# Engaging a phage RecA-dependent nuclease with an antibody Fv

The target is a phage RecA-dependent nuclease from Burkholderiales; the sequence shown may be one domain of it.

Target sequence: MTRAESAYLGKVARLGCACCQLLGVGEEDTPVEIHHIREGQGMAQRAPHWLAVPLCVPCHRGDRGVHGDRSILRQLKCTELELLSWVISRTQS

Starting antibody, heavy chain then light chain, each numbered sequentially: VH: EVQLVQSGAEVKKPGESLKISCKGSGYDDILFIFGWVRQMPGEGLEWLGIIFDFSQLRKYSPSFQGQVTISVDKSINTAYLHWSSLKASDTAMYFCARIVVDILEGLRPTLVIGPWGQGTLVTVSS VL: EIQMTQSPSTLSASVGDRVTITCRASQSNEDFLAWYQQKPGKAPKLLIYKTDVLESGVPSRFSASGSGTEFTLTISGLQPDDFATYYCQQNYKGDLAFGQGTKVEIK

Structure prediction before any mutation:
């Protein structure tokens, strides 16, 4: 992992949970895991660190989370790529 | 149509415990976000807190932090408001409500309250 | 923490009047605000969400506007059913702050 990728993931992590933020109850600088979007990726190692979305444990790996039954995405009426779009918008000036 | 049905009115004495309930029905979604609102006699609306059923994330009003417990049993779509020791100042109408999230242009959230339960009147007197 | 202040606290009006209720936020938060109507002994009812969008079934005589810290609810041609208490509300990071209420009474 490059220094640029590490610095970017640091910025992403400070946003707090993207799903909780979109629900209107989230706070910055709360504990998150980094969810790496795999849509459109094969077994090749391509840009894995830039396609990153910060998620709290329930929204990431919980029963209703992105790695669960994905009900959180249905509630938010958004895709993982739209979550990524939100992250990019919040990490740009 | 989403409906919220609350447990019946309660008459209690100071120091007693109490748990009132709010059962949701008519949902298409499997995620429930509940809020509790207090209205003291002749007064306005005061939020107590919200809870997300999927994460058990709780947000309490600072005025009520440590005074009540909000919980949810997602298997029966029911939210609870619990006092371990009631005070006379807890006498009020308590409403539950579903919290609706609407995501707008630019992925900005809006939280609105509705539908509401019918209310549970809690009276605490010696 | 955000505080919502409504004015006036009480308003006396006649059927057919145009009434305006103001809600002021202590700080700029989001552009979105909700309005509720409550009658005695009843649960509140959502009237307006997203600052200016009428909830389904709400009469067109209700309208609302605002941005930043200043928001208004207007009833054009007050009807007997409109005598009630009105509350504004915003969310700030899970703080569902209500205004203190505006009671609309018959003159």
């Amino acid at each position: 992992m490059t220094r640029a990728e590490s610095a970017y993931l640091g910025k992403v992590a400070r946003l707090g949970c993207a799903c909780c933020q979109l629900l209107g109850v989230g706070e910055e600088d709360t504990p998150v895991e980094i969810h790496h979007i795999r849509e459109g990726q094969g077994m090749a190692q391509r840009a894995p660190h830039w396609l990153a979305v910060p998620l709290c444990v329930p929204c990431h790996r919980g029963d209703r989370g992105v790695h669960g039954d994905r009900s959180i995405l249905r509630q938010l009426k958004c895709t993982e790529l739209e979550l990524l779009s939100w992250v990019i918008s919040r990490t740009q000036s | 149509e989403v409906q919220l049905v609350q447990s019946g009115a309660e008459v209690k004495k100071p120091g007693e415990s109490l748990k009132i309930s709010c059962k949701g029905s008519g949902y298409d979604d499997i995620l429930f976000i509940f809020g509790w609102v207090r209205q003291m006699p002749g007064e306005g609306l005061e939020w107590l807190g919200i809870i997300f059923d999927f994460s058990q994330l709780r947000k309490y009003s600072p005025s009520f932090q440590g005074q009540v417990t909000i919980s949810v049993d997602k298997s029966i779509n029911t939210a609870y408001l619990h006092w371990s020791s009631l005070k006379a100042s807890d006498t009020a109408m308590y409403f539950c409500a579903r919290i609706v999230v609407d995501i707008l242009e630019g992925l900005r959230p809006t939280l609105v309250i509705g539908p509401w339960g019918q209310g549970t009147l809690v009276t605490v007197s010696s | 923490e955000i505080q919502m202040t409504q004015s006036p606290s009480t308003l006396s009006a006649s059927v057919g009047d145009r009434v305006t209720i103001t809600c002021r936020a202590s700080q700029s938060n989001e552009d979105f605000l909700a309005w509720y109507q409550q009658k005695p002994g009843k649960a509140p009812k959502l009237l307006i969400y997203k600052t200016d969008v009428l909830e389904s079934g709400v009469p067109s005589r209700f309208s609302a506007s605002g941005s930043g810290t200043e928001f208004t609810l207007t009833i054009s041609g007050l009807q007997p059913d409109d005598f009630a208490t009105y509350y504004c509300q915003q969310n700030y990071k899970g703080d569902l702050a209500f205004g203190q209420g505006t009671k609309v009474e018959i003159k």

Every structure, gain, loss and null result described here is a computational estimate, not a measurement.

## Heavy-chain loops around target Leu23

If the binder is given the heavy-chain edits Asp29Ser (CDR-H1), Phe52Asp (CDR-H2) and Val101Asp (CDR-H3), it will likely bind the target far worse. The parent sequence stays as it is. In the starting model, heavy-chain Phe52 and Val101 both rest against target Leu23, while Asp29 sits only at the edge of target Gln75. The edited design has no reliably modelled pose, so its new contacts can't be read. A plausible reason for the drop is that two negative charges replace greasy side chains beside a greasy leucine.

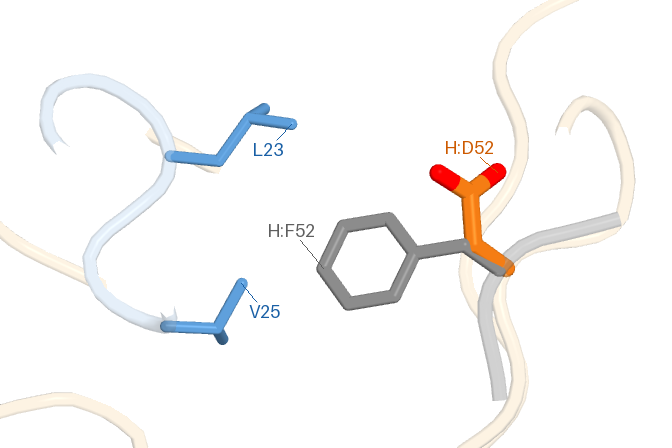
Close-up of heavy-chain Phe52Asp, laid onto the parent pose, with target Leu23 and Val25; the old side chain is gray, the new one orange and the target's residues blue. Here and below, any dashes link polar atoms that lie close in one sampled model; the text goes by what most predictions agree on, which may be fewer bonds.

## Heavy-chain position 54 and the target's Pro58–Arg64 surface

With the heavy-chain edits Phe54Tyr (CDR-H2), Leu107Gly and Leu111Arg (both CDR-H3), binding is predicted to come out far stronger than for the parent sequence. This design becomes the new parent.

Phe54 lies against target Pro58, Cys59, Arg64 and Ile72. Tyr54 keeps its hold on Pro58 and Arg64, and its side chain adds hydrogen bonds to the backbone of both. Leu107 covers target Leu22, Glu82 and Trp86, and Gly107 gives all of that up. Leu111 rests on target Gly24, whereas the side chain of Arg111 hydrogen-bonds to the backbone of Leu22.

The whole pose also shifts. Heavy-chain Asp102 now forms a salt bridge with target Lys77, while Lys59 loses its salt bridge with target Glu27 and Pro109 leaves Leu22. The new polar contacts probably help, but the edits arrive together and the model can't divide the credit.

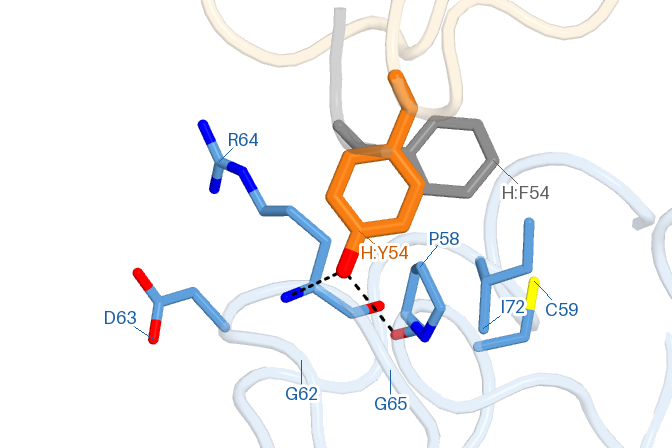
Close-up of heavy-chain Phe54Tyr with target Pro58, Cys59, Gly62, Asp63, Arg64, Gly65 and Ile72.

Judged against the parent sequence, heavy-chain Asp29Asn together with Tyr54His is expected to confer diminished binding to the target. Neither edit is kept. In the shifted pose, Asp29 forms a salt bridge with target Arg64; Asn29 replaces it with an uncharged hydrogen bond. His54 still lies against Pro58 and Arg64 and still bonds to the backbone of Pro58, but it loses the bond to the backbone of Arg64. Both positions therefore hold Arg64 less fully, which may account for the decline.

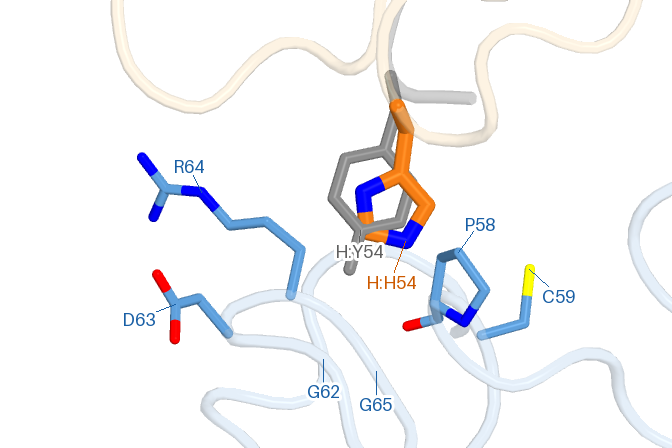
Close-up of heavy-chain Tyr54His with target Pro58, Cys59, Gly62, Asp63, Arg64 and Gly65.

## Heavy-chain CDR-H1 and position 111

If heavy-chain Leu31Ile (CDR-H1) and Arg111Lys (CDR-H3) are engineered into this binder, the target is predicted to find it a looser partner. The parent sequence is unchanged. Leu31 nestles among target Arg64, Ser71, Ile72 and Gln75, and its own backbone hydrogen-bonds to Gln75. Ile31 keeps most of that surface but loses Ser71 and the backbone bond.

At 111, lysine keeps the positive charge of arginine but not its hydrogen bond to the backbone of Leu22; it only skirts target Leu23 and Gly24. Heavy-chain Pro109 regains Leu22, evidently without making up the difference. The likeliest reading is that lost hydrogen bonds matter here, though the two edits can't be separated.

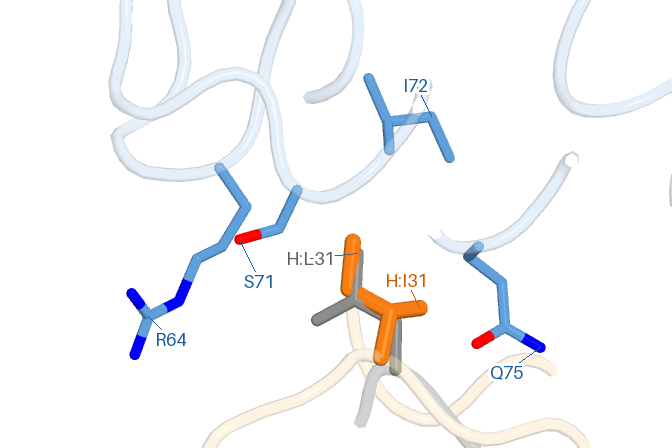
Close-up of heavy-chain Leu31Ile with target Arg64, Ser71, Ile72 and Gln75.

Put simply, heavy-chain Leu31Pro, Tyr54Phe and Asp102Ser are predicted to make this binder stick to the target far less tightly. The set is dropped. The model doesn't settle on a dependable pose, so only the parent's contacts can be discussed: Leu31 among Arg64, Ser71, Ile72 and Gln75, Tyr54 on Pro58 and Arg64, and Asp102 paired with Lys77. Phenylalanine lacks tyrosine's hydroxyl, so it can't supply the side-chain hydrogen bonds made at 54. That is a probable contributor, but the other two edits may weigh as much.

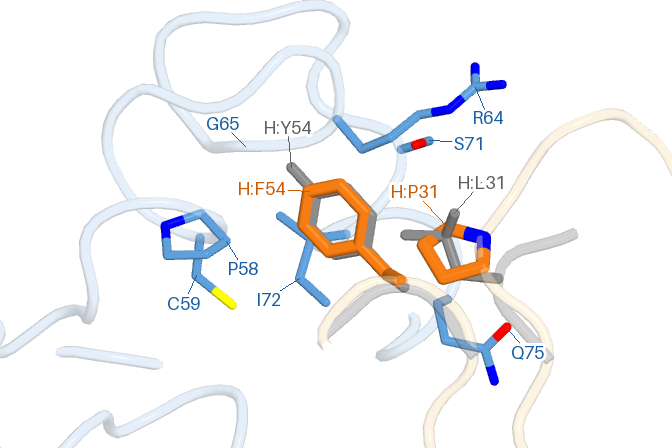
Close-up of heavy-chain Tyr54Phe and Leu31Pro with target Pro58, Cys59, Arg64, Gly65, Ser71, Ile72 and Gln75.

The effect of heavy-chain Asp29Lys, Leu31Phe and Arg111Glu on target engagement is modelled as strongly reduced relative to the parent sequence, which remains in place. Again no trustworthy pose emerges. In the parent, Asp29 pairs with target Arg64, Leu31 fills the surface beside it, and Arg111 reaches the backbone of Leu22. Lysine at 29 would bring a positive charge towards a positive arginine, a likely source of repulsion. The separate costs of Phe31 and Glu111 remain unknown.

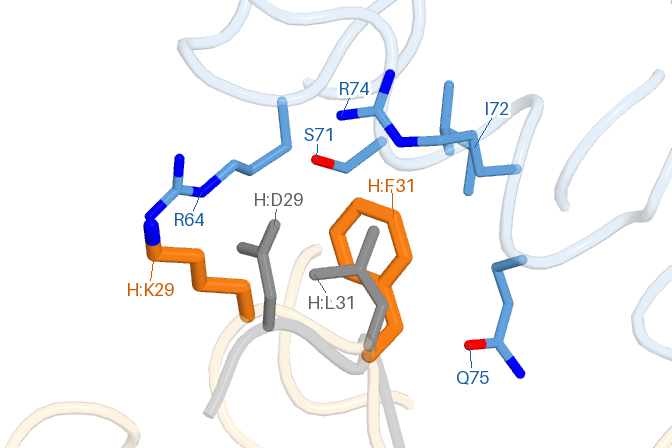
Close-up of heavy-chain Leu31Phe and Asp29Lys with target Arg64, Ser71, Ile72, Arg74 and Gln75.

## Heavy-chain positions 29, 33, 52 and 101

If the binder is given heavy-chain Asp29Ile, Ile33Leu (both CDR-H1) and Phe52Gln (CDR-H2), it will likely bind the target worse. The parent sequence stands. Ile29 has no charge to offer Arg64 and makes no lasting contact, although neighboring Asp28 picks up a salt bridge with that arginine. Leu33 stays on target Leu23 and adds Val25. Phe52 lies across Leu23, Val25 and Ile72, while Gln52 merely hovers near Leu23, Ile72 and Gln75.

Small gains appear as well, with Tyr54 reaching Gly62 and Val101 reaching Leu76. The lost charge pairing at 29 is a reasonable suspect, but the contacts don't single out one edit.

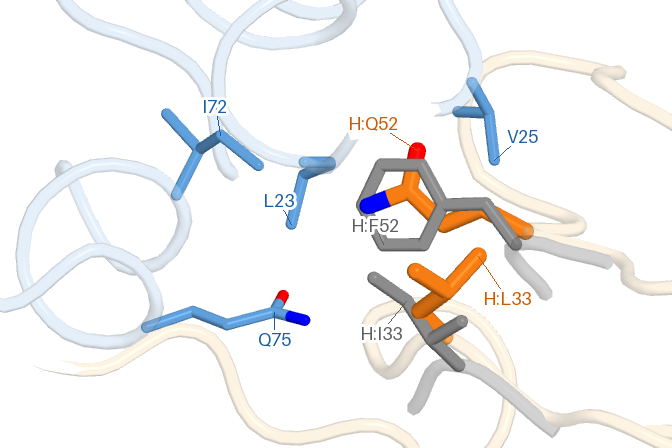
Close-up of heavy-chain Phe52Gln and Ile33Leu with target Leu23, Val25, Ile72 and Gln75.

With heavy-chain Asp29Glu (CDR-H1) and Val101Ile (CDR-H3), binding is predicted to come out weaker than for the parent sequence, so neither edit is carried forward. Glu29 has the same charge as aspartate on a longer side chain, yet in the model it loses the salt bridge with Arg64 and only brushes Gln75. Ile101 remains on Leu23, just as valine does. Side-chain length at 29 may therefore matter as well as charge, although a cost from the bulkier Ile101 can't be excluded.

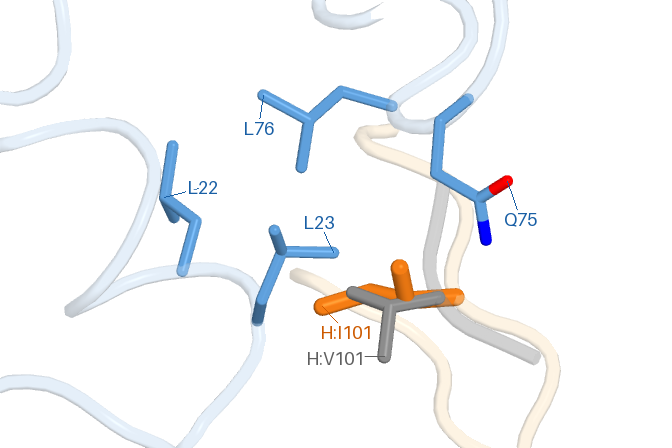
Close-up of heavy-chain Val101Ile with target Leu22, Leu23, Gln75 and Leu76.

## Heavy-chain CDR-H3 along target Leu22, Leu76 and Lys77

Judged against the parent sequence, heavy-chain Arg58Lys (CDR-H2), Val100Glu and Ile103Val (both CDR-H3) are expected to confer improved binding to the target. The design becomes the new parent.

Position 58 makes no lasting contact before or after. Val100 also touches nothing consistently, whereas Glu100 comes loosely near target Lys77. Ile103 rests on target Leu22 and Cys78 and shares a backbone-to-backbone hydrogen bond with Leu76; Val103 keeps all of this and also lies against the Leu76 side chain. Nearby, Val101 gains Leu76 and Pro109 regains Leu22, while Asp102 loses its salt bridge with Lys77. A negative charge near Lys77 is plausibly favorable, but the gain belongs to the set.

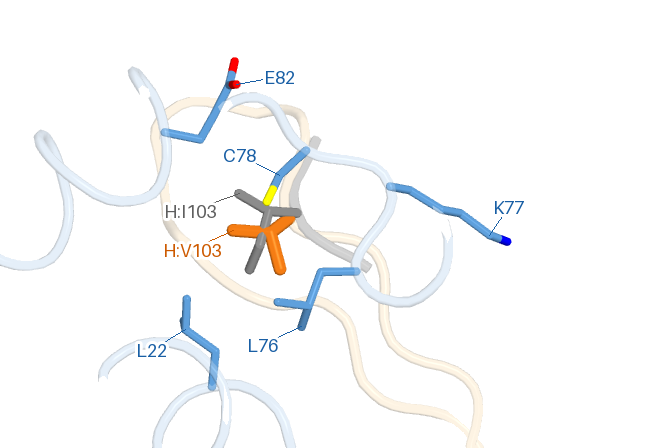
Close-up of heavy-chain Ile103Val with target Leu22, Leu76, Lys77, Cys78 and Glu82.

## Heavy-chain CDR-H1 and CDR-H2 over target Arg64

If heavy-chain Asp29Trp (CDR-H1) and Tyr54Lys (CDR-H2) are engineered into this binder, the target is predicted to find it a far looser partner. Both are discarded. Asp29 both touches Arg64 and pairs with its charge; Trp29 does neither. Tyr54 hydrogen-bonds to the backbone of Pro58, Asp63 and Arg64, and Lys54 loses those bonds along with the surrounding surface contact. Leu31 also leaves Ser71, and Phe52 leaves Val25. Lysine's positive charge probably sits poorly beside Arg64.

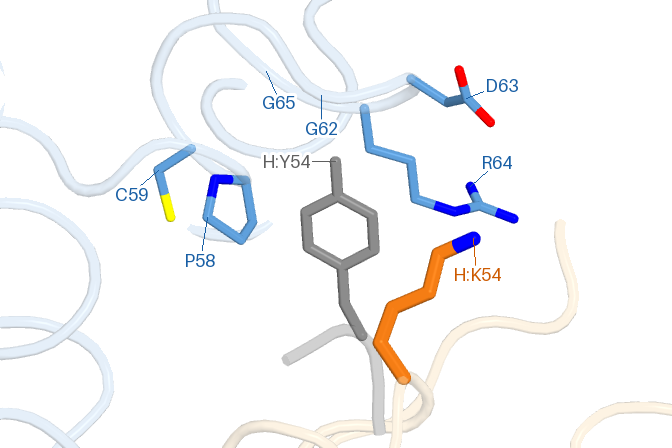
Close-up of heavy-chain Tyr54Lys with target Pro58, Cys59, Gly62, Asp63, Arg64 and Gly65.

Put simply, heavy-chain Phe52Asn and Ser55Thr, both in CDR-H2, are predicted to make this binder stick to the target more tightly. They are carried into the new parent. The contacts don't explain why. Phe52 covers Leu23, Val25 and Ile72, while Asn52 has only loose proximity to Leu23, Val25 and Gln75. Thr55 approaches target Cys20, Pro58 and Cys59, where Ser55 has no consistent partner, and Tyr54 loses its bond to the backbone of Asp63.

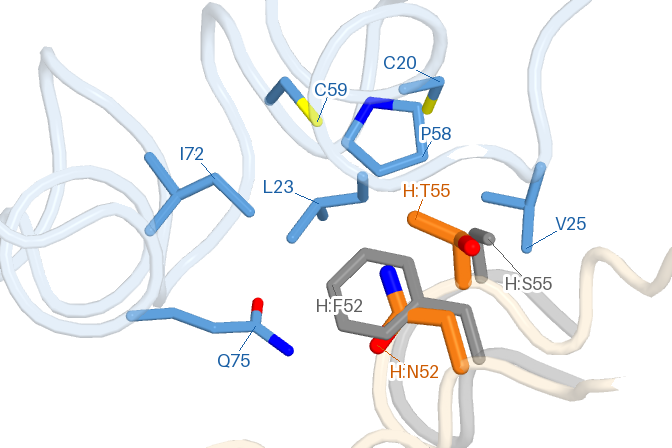
Close-up of heavy-chain Phe52Asn and Ser55Thr with target Cys20, Leu23, Val25, Pro58, Cys59, Ile72 and Gln75.

The effect of heavy-chain Asn52Gly, Tyr54Ser (both CDR-H2) and Gly106Asn (CDR-H3) on target engagement is modelled as strongly reduced relative to the parent sequence, which is retained. Gly52 is left near Val25 alone. Ser54 makes no lasting contact, and Asn106 loses glycine's loose proximity to target Ser85 and Trp86. The damage spreads to CDR-H1, where Asp29 loses its salt bridge with Arg64 and Leu31 comes away from the same residue. Serine is probably too small to replace tyrosine at 54.

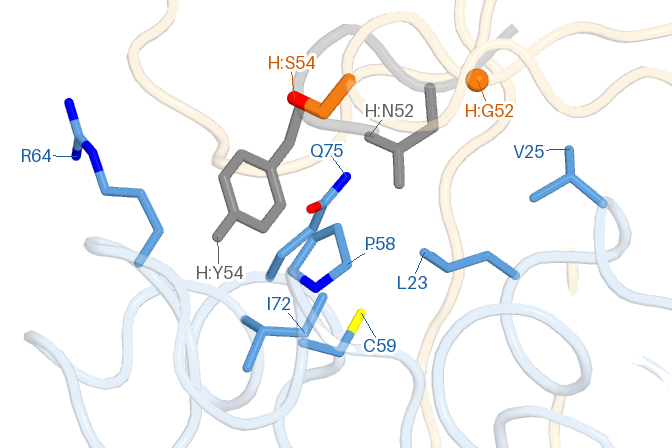
Close-up of heavy-chain Tyr54Ser and Asn52Gly with target Leu23, Val25, Pro58, Cys59, Arg64, Ile72 and Gln75.

If the binder is given heavy-chain Leu31Lys (CDR-H1) and Tyr54Arg (CDR-H2), it will likely bind the target far worse, and the parent sequence is kept. Lys31 retains only a glancing approach to Gln75. Arg54 loses tyrosine's contacts and leaves its positive charge close to that of Arg64, a likely penalty. Phe32 gains Gln75 and Arg111 gains a bond to the backbone of target Gln21, but Leu57 leaves Cys20 and Val103 leaves Glu82.

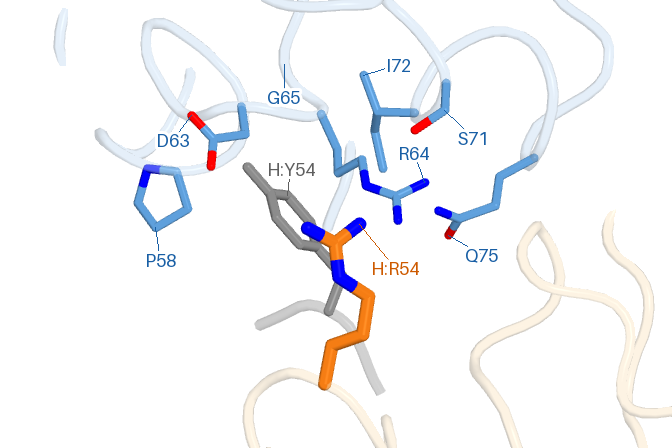
Close-up of heavy-chain Tyr54Arg with target Pro58, Asp63, Arg64, Gly65, Ser71, Ile72 and Gln75.

## Heavy-chain CDR-H2 and CDR-H3 flanks

With heavy-chain Asn52Leu, Leu57Arg (both CDR-H2) and Asp102Glu (CDR-H3), binding is predicted to come out weaker than for the parent sequence. None is kept. Locally, little seems lost: Leu52 settles on Val25, Arg57 holds Cys20 and Val25 and adds Cys56, and Glu102 stays against Lys77. Tyr54, Thr55 and Arg111 even gain contacts, with the backbone of Asp63, Pro58 and the backbone of Gln21 respectively. However, Asp29 loses its salt bridge with Arg64, which may be part of the cost.

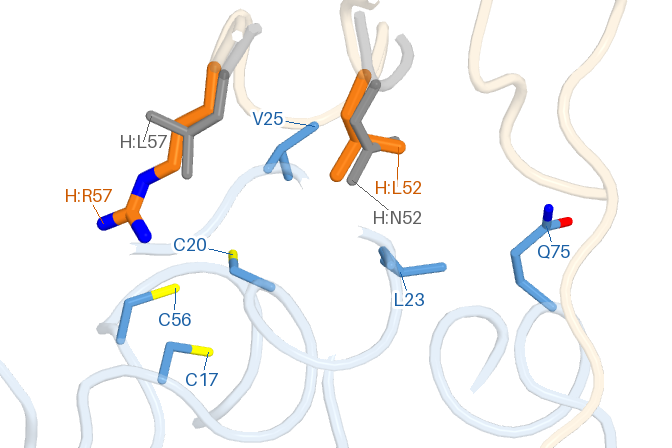
Close-up of heavy-chain Leu57Arg and Asn52Leu with target Cys17, Cys20, Leu23, Val25, Cys56 and Gln75.

Judged against the parent sequence, heavy-chain Leu57Tyr (CDR-H2), Val101Pro and Pro109Ala (both CDR-H3) are expected to confer severely diminished binding to the target. The parent sequence stays. Tyr57 moves off Cys20, keeps Val25, and gains Gly26 and a hydrogen bond to Glu27. Pro101 still meets Leu23 and Leu76. Ala109, smaller than proline, loses Leu22, and Val103 leaves Glu82. The lost contacts in CDR-H3 may contribute, but they hardly explain so large a drop.

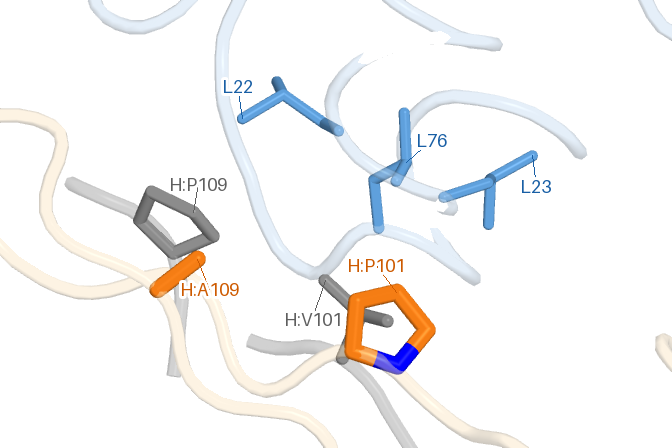
Close-up of heavy-chain Val101Pro and Pro109Ala with target Leu22, Leu23 and Leu76.

## The complete interface

The overall best is the design that introduces Phe52Asn and Ser55Thr on top of the earlier accepted edits. It is predicted to bind far better than the starting antibody, and its modelled interface is confident.

Final sequence, heavy chain then light chain: VH: EVQLVQSGAEVKKPGESLKISCKGSGYDDILFIFGWVRQMPGEGLEWLGIINDYTQLKKYSPSFQGQVTISVDKSINTAYLHWSSLKASDTAMYFCARIEVDVLEGGRPTRVIGPWGQGTLVTVSS VL: EIQMTQSPSTLSASVGDRVTITCRASQSNEDFLAWYQQKPGKAPKLLIYKTDVLESGVPSRFSASGSGTEFTLTISGLQPDDFATYYCQQNYKGDLAFGQGTKVEIK

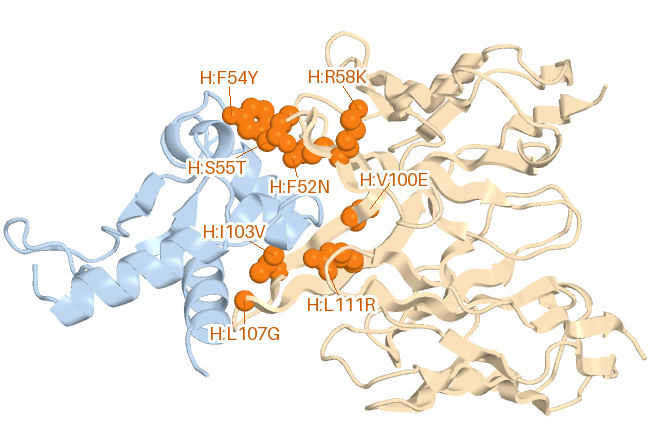
The whole final complex, with the target pale blue, the binder pale orange and the side chains that differ from the start shown as orange spheres.

## What this target wants from a binder

The predictions favor a heavy-chain-led interface. At position 54 they favor tyrosine, an aromatic that also hydrogen-bonds to the backbone around Pro58 and Arg64. Phenylalanine, histidine, serine, lysine and arginine all appear in weaker designs, though always alongside other edits. At 29, aspartate suits Arg64, and no replacement tried, not even asparagine or glutamate, appears in an improved design. Leucine is favored at 31, where the surface is mixed but the contact is broad.

In CDR-H3, small greasy side chains at 101 and 103 suit Leu22, Leu23 and Leu76. Proline at 109 covers Leu22, arginine at 111 reaches that residue's backbone, and acids at 100 and 102 suit Lys77. Leucine at 57 fits beside Cys20 and Val25. Asparagine at 52 is favored for reasons the contacts leave open.

What the predictions advise against is positive charge facing Arg64, acids pressed against Leu23, and trading away the contacts at 29, 31 or 54 for gains elsewhere. Because every design combines edits, these remain preferences of position and chemistry, not isolated effects.